An exposed strand is an awkward thing to bind. Its backbone needs hydrogen-bond partners, while its side chains mix greasy patches with charges that are costly to strip of water. Our site, on an endonuclease/exonuclease/phosphatase domain-containing protein from Ancylostoma, was such a strand with an acidic loop and helices beside it. The binder was a nanobody of 124 residues.

Every structure and binding effect here was predicted by a model, and none is an experimental finding.

The target: MMTICTFNARTLASEASIEDLMVQARKIRYDVIGLTETRRHRPLNATFDTGEELFLGTCDSRGVGGVGVLVNTNLAMNIDSFEQLTTRIGRLRLRRCGSMLFLTVFVA

The starting nanobody: QVQLQESGGGLVQTGGSLRLSCKASGRTSSISHMAWSRQAPGKQREFVASINRRNGRPYYSGSVKGRFTVSRDNAKETVYLQMNDLKPEDSAVYYCAATDRRIVYNDTDSYDYWGRGTQVTVSS

In silico complex, binder last:
Amino acid sequence: MMTICTFNARTLASEASIEDLMVQARKIRYDVIGLTETRRHRPLNATFDTGEELFLGTCDSRGVGGVGVLVNTNLAMNIDSFEQLTTRIGRLRLRRCGSMLFLTVFVA
Amino acid sequence: QVQLQESGGGLVQTGGSLRLSCKASGRTSSISHMAWSRQAPGKQREFVASINRRNGRPYYSGSVKGRFTVSRDNAKETVYLQMNDLKPEDSAVYYCAATDRRIVYNDTDSYDYWGRGTQVTVSS
């Protein structure tokens, strides 16, 4: 069973806000957290020493929106790709072991 | 302090393969990630690939994805860069880098320790 949560980040534009996200995420059980209102003007891919992976897309020109995903360590090796489809919609693709199939998670 | 020593560079023909090694020494237990970057003459240093030392998770720049493979051997405190299908555009000095940071962005600014580099030259 996969646990998917959503979280309105209000902003993930700074390293301090990213650290705060991780503090909160580690208090709950999750496999994937969908992130909204990340409000970054440049995309960001980050990895943590503990193995979590964070993918952040961009907001629009007015600083509105932005989506991303945080993937827990147990699924990091299954990540195929993250793609921002719009400033409000992201797509995470995960490979399934022993199969050509992908599991697709949409964030909105 | 961490010291990094690259090896395995050289001259190779287009389409060929080359394997680089980077051995870490010193205070290596704190290293969270190791990476490869490269710099051609007159160009800025470019991130190539990285690897999480704890779980082996690799990351690649778009220009090398599918052709290069980063790997690790923690017992030897060594990371490798296997470069296949080499092109003249891959010619550069390749640098090994390391960081003990908990959060690592896939760029060169995340890395604090750097090797002296090894030259890779791909002939046409």

Numbering ran sequentially along each chain, without an antibody numbering scheme. At the outset, CDR3 paired with the target backbone at T47 and D49, while CDR2 reached toward the target's E53 and M77. Each mutant was made from, and compared with, the best design so far, which we call the reference.

## Mutant 1: Y105N

We began in CDR3, where Y105 lay against the target's L44 and A46. Y105N was predicted to impair binding, and the nanobody could no longer be placed reliably. A small polar amide probably could not cover this hydrophobic patch as the ring had.

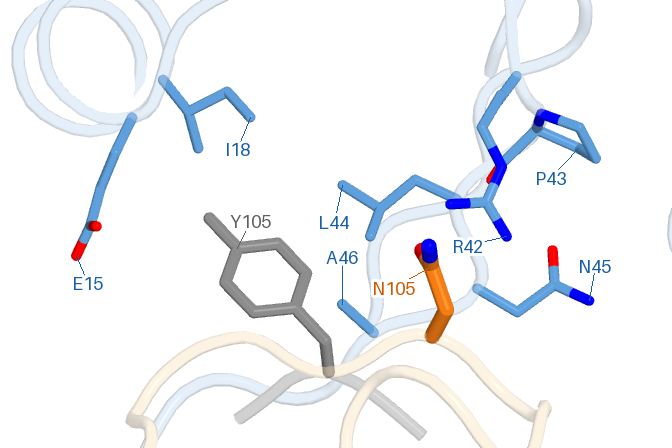
Y105N near target L44, N45 and A46, with the old side chain gray, the new one orange and target residues blue. Dashes in these pictures mark polar contacts in a single prediction; a bond that most other predictions lack is treated as absent in the text.

## Mutant 2: N52K

In CDR2, N52K replaced an asparagine that hydrogen-bonded to the backbone of target F48. The modelled interface deteriorated, leaving no trustworthy arrangement. Lysine may have been too long, or its charge too costly, so close to the strand.

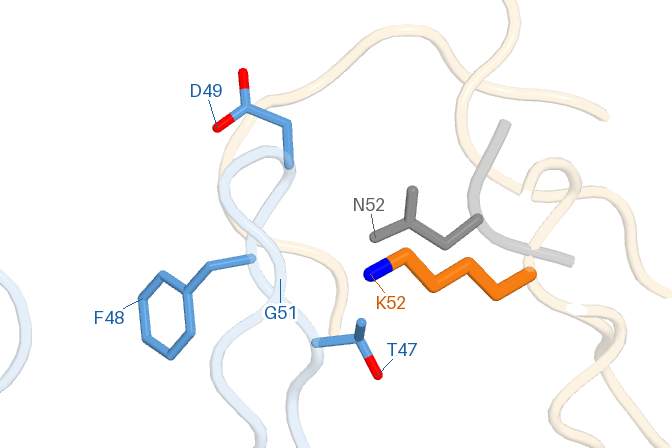
N52K beside target T47, F48 and D49.

## Mutant 3: I103L

I103, in CDR3, rested on the target's E19 and F48. With I103L, predicted binding was essentially unchanged. Leucine kept F48 and touched E15 and I18 instead of E19, while binder N106 gained a backbone hydrogen bond to target N45. An equally large hydrophobe apparently served equally well, and we kept the reference.

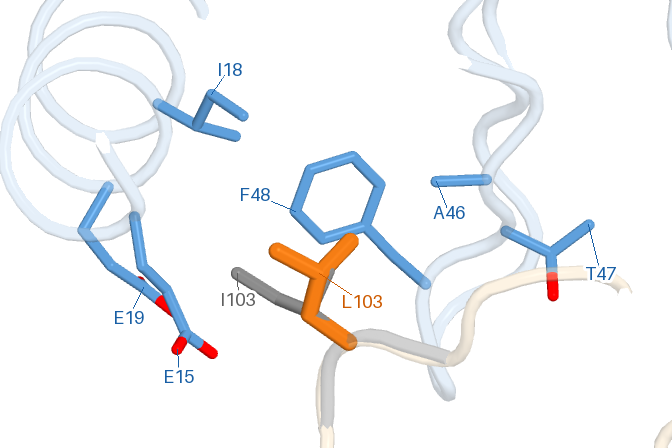
I103L among target E15, I18, E19 and F48.

## Mutant 4: R57T

R57, in CDR2, formed a salt bridge with target E53, packed against M77 and hydrogen-bonded to the A76 backbone, though it sat near the target's positive R95. R57T reduced predicted binding, and no dependable complex emerged. Threonine presumably lacked the reach and charge to replace those contacts.

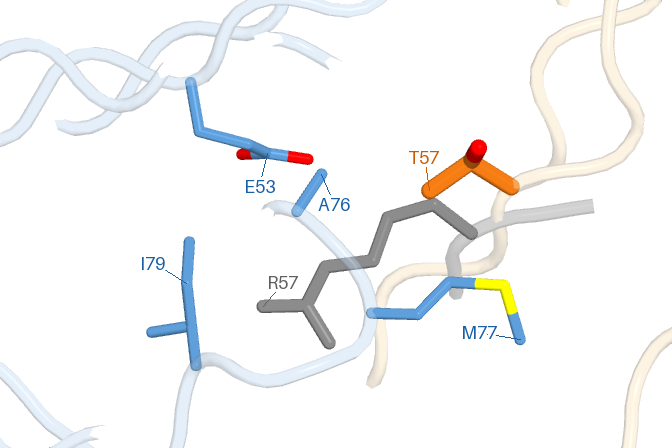
R57T with target E53, A76 and M77.

## Mutant 5: N52T

N52T again exchanged the asparagine bonded to the target's F48 backbone. Predicted binding stayed about level, so the reference stood. Threonine only brushed target residues T47 to D49 and G51. Elsewhere, binder H33, N55 and K65 gained contacts, while S32 lost its contact with target D49. Being small and neutral may have mattered more than that particular hydrogen bond.

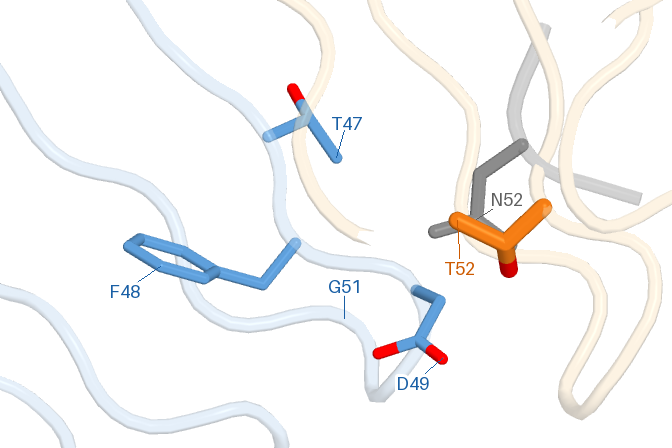
N52T next to target T47, F48, D49 and G51.

## Mutant 6: I103T

I103T put a smaller, polar residue where isoleucine met target E19 and F48. This was predicted to impair binding, and the nanobody's position became uncertain. The loss of nonpolar surface against F48 was a likely cause.

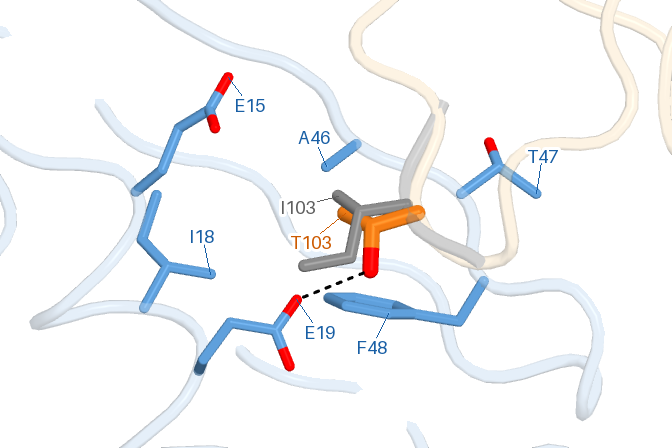
I103T facing target I18, E19 and F48.

## Mutant 7: N55D

CDR2's N55 made only glancing contact with target G51, T73 and M77. With N55D, the modelled interface deteriorated and no convincing binding mode remained. Since the shape hardly changed, charge was the likely problem, perhaps through repulsion from the target's D49 and E53.

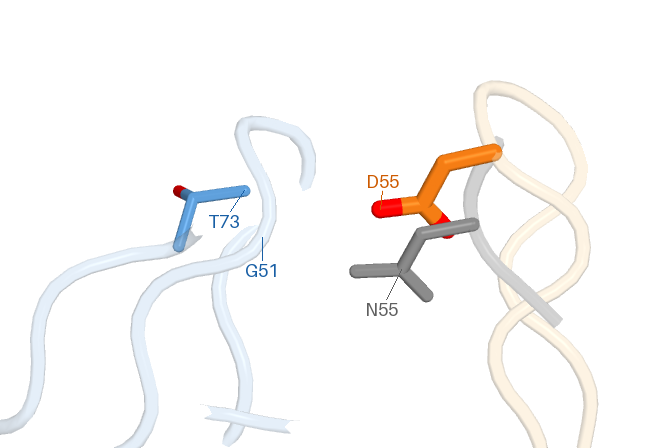
N55D near target G51 and T73.

## Mutant 8: R57L

R57L placed a hydrophobe where arginine had engaged target E53, A76 and M77. Predicted binding was reduced, with no reliable placement. Leucine might have suited the methionine, but like threonine it probably left E53 without a charged partner.

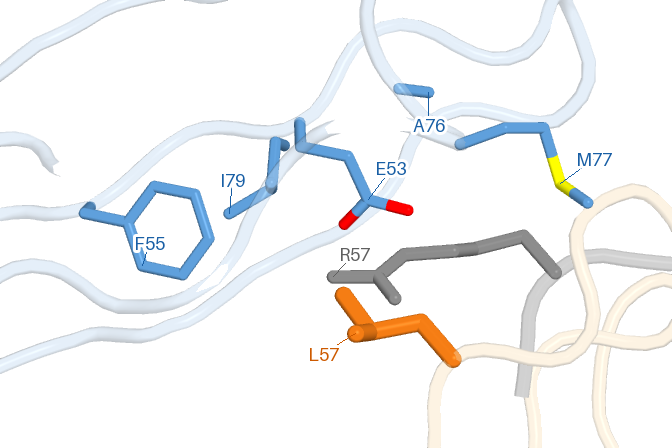
R57L with target E53, F55, A76 and M77.

## Mutant 9: I103V

I103V trimmed one carbon from the side chain lying on target E19 and F48. The modelled interface deteriorated, and the complex could not be modelled with confidence. Valine is nonpolar, so polarity alone could not explain the threonine result. Together with leucine, these variants suggested that the position needed enough hydrophobic bulk.

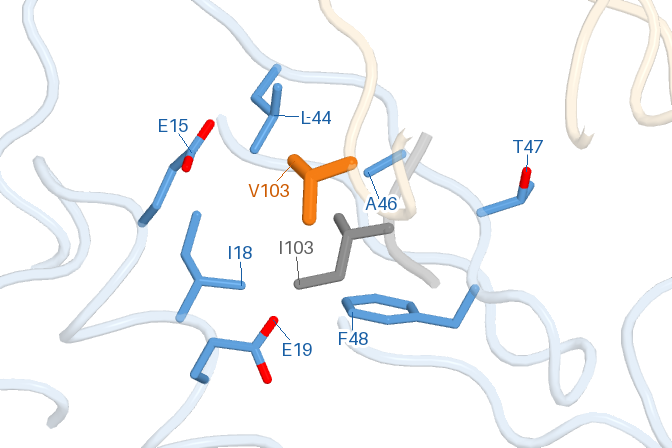
I103V among target I18, E19, A46 and F48.

## Mutant 10: R101I

R101, in CDR3, scarcely reached target D49. R101I was predicted to impair binding and yielded no credible arrangement. So faint a contact did not explain the result, although arginine may have supported the loop's shape or offered longer-range attraction.

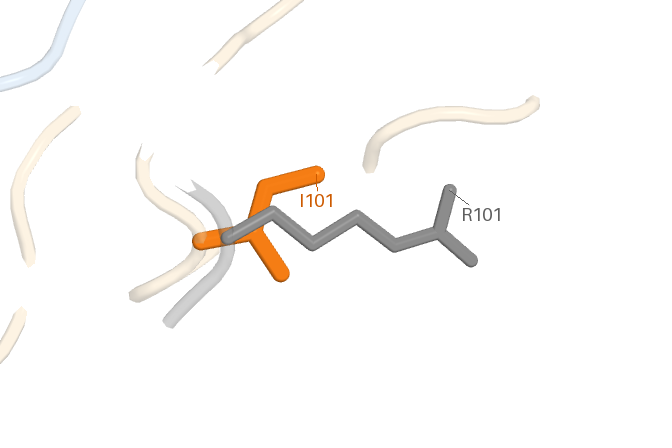
R101I, with no target residue close enough to be drawn.

## Mutant 11: Y59K

Y59, in CDR2, hydrogen-bonded to target N45. Y59K was predicted to improve binding and became the reference. The lysine gave up that bond and formed a salt bridge with target E53. A second positive charge beside this glutamate was plausibly worth more than the tyrosine's neutral contact.

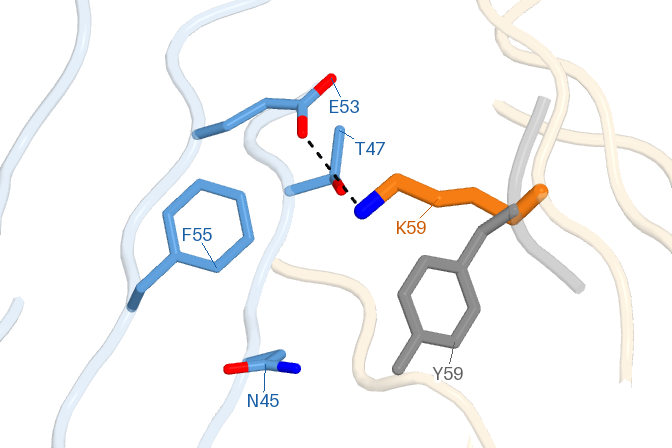
Y59K with target N45, T47, E53 and F55.

## Mutant 12: R57N

With K59 in place, R57N removed the arginine's salt bridge to target E53 and its contacts with A76 and M77. Predicted binding was about the same, and the reference kept R57. Asparagine merely grazed A76 and M77. K59 may have satisfied E53 and made arginine dispensable, but threonine and leucine had been tried only with Y59, so we could not separate background from side chain.

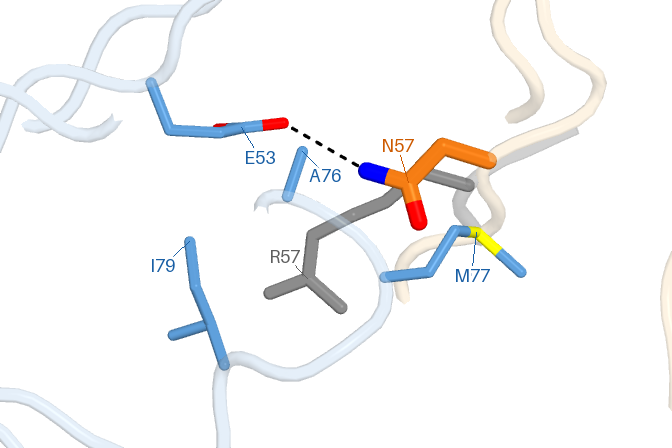
R57N beside target E53, A76, M77 and I79.

## Mutant 13: N52D

In this reference, N52 only lightly touched target T47 to D49 and G51. N52D sharply reduced predicted binding, and the nanobody found no settled position. A carboxylate was probably repelled by D49 and poorly matched to backbone carbonyls. Both charged replacements at this position had now fared worse, whereas neutral threonine had been tolerated.

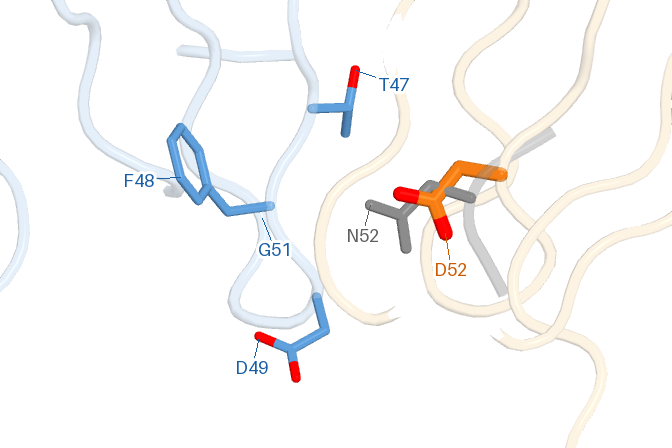
N52D against target T47, F48, D49 and G51.

## Mutant 14: V104Y

V104, in CDR3, paired backbone to backbone with target T47. With V104Y, the modelled interface deteriorated severely, leaving no dependable complex. Tyrosine has the same backbone groups, so its bulk probably disturbed a strand pairing that compact, beta-branched valine suited.

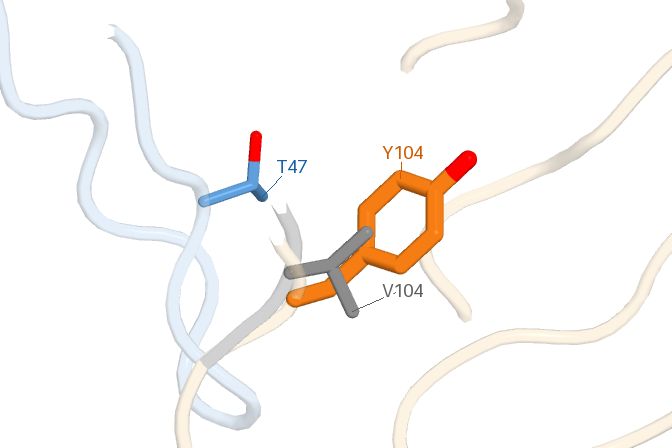
V104Y opposite target T47.

## Mutant 15: H33L

H33, in CDR1, packed against target T47. With H33L, predicted binding was improved, and this mutant became the reference, retaining K59. Leucine itself made no lasting target contact. Instead, binder N55 hydrogen-bonded to the target's G51 backbone, R57 reached I79, and P58 met M77. The benefit seemed indirect, perhaps because CDR2 could settle closer.

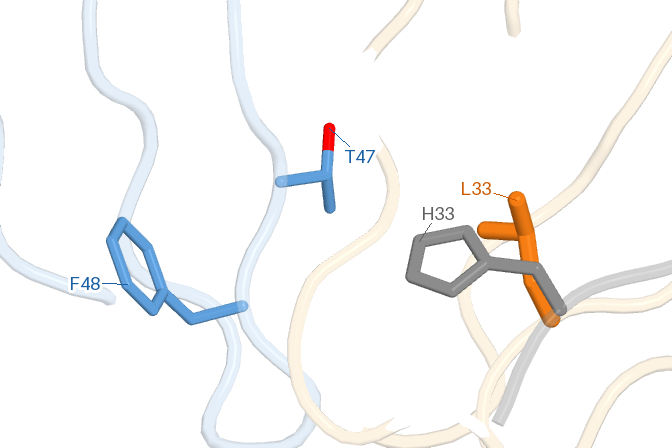
H33L near target T47 and F48.

## Mutant 16: N106Y

N106, in CDR3, now shared a backbone hydrogen bond with target N45. N106Y was predicted to improve binding and was carried forward. Tyrosine kept that bond, lay across target N45, A46, T47 and E53, and hydrogen-bonded to E53. Binder N52 gained a hydrogen bond to T47, and R54 and N55 packed against G51, while K59 lost its bonds to T47 and E53. The ring's broad coverage apparently outweighed those losses.

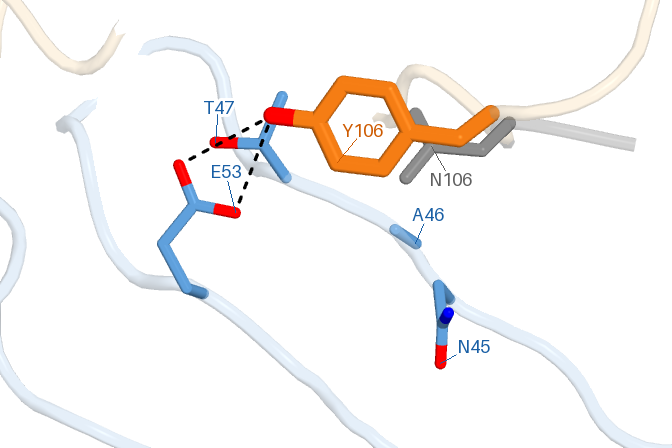
N106Y with target N45, A46, T47 and E53.

## What the target wanted

The best design combined Y59K, H33L and N106Y. Its predicted binding was far better than at the start, although confidence in the modelled interface was only moderate.

The final nanobody: QVQLQESGGGLVQTGGSLRLSCKASGRTSSISLMAWSRQAPGKQREFVASINRRNGRPKYSGSVKGRFTVSRDNAKETVYLQMNDLKPEDSAVYYCAATDRRIVYYDTDSYDYWGRGTQVTVSS

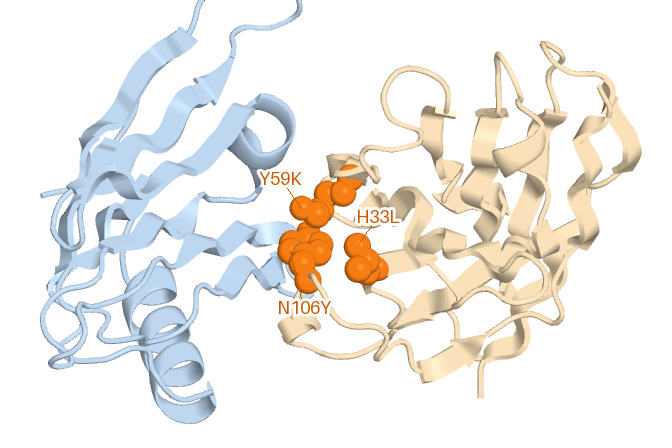
The final complex, with the target pale blue, the binder pale orange and the side chains that differ from the start as orange spheres.

The predictions favored a CDR3 that paired with the target strand, through the backbones of binder R102, V104 and Y106 against target D49, T47 and N45. Along it, they favored isoleucine or leucine at 103 for target F48, compact valine at 104, tyrosine at 105 over L44 and A46, and tyrosine at 106 reaching E53.

In CDR2, they favored a small neutral residue at 52, asparagine over aspartate at 55, and positive charge near target E53. R57 supplied that salt bridge in the final design, though asparagine had been tolerated there alongside K59. Lysine at 59 and leucine at 33 each helped when introduced, yet neither had a steady target contact at the end.

The changes to avoid, by these predictions, were acids at binder positions 52 and 55, lysine at 52, smaller side chains at 103 or 105, a bulky ring at 104, isoleucine at 101, and threonine or leucine at 57, at least without K59.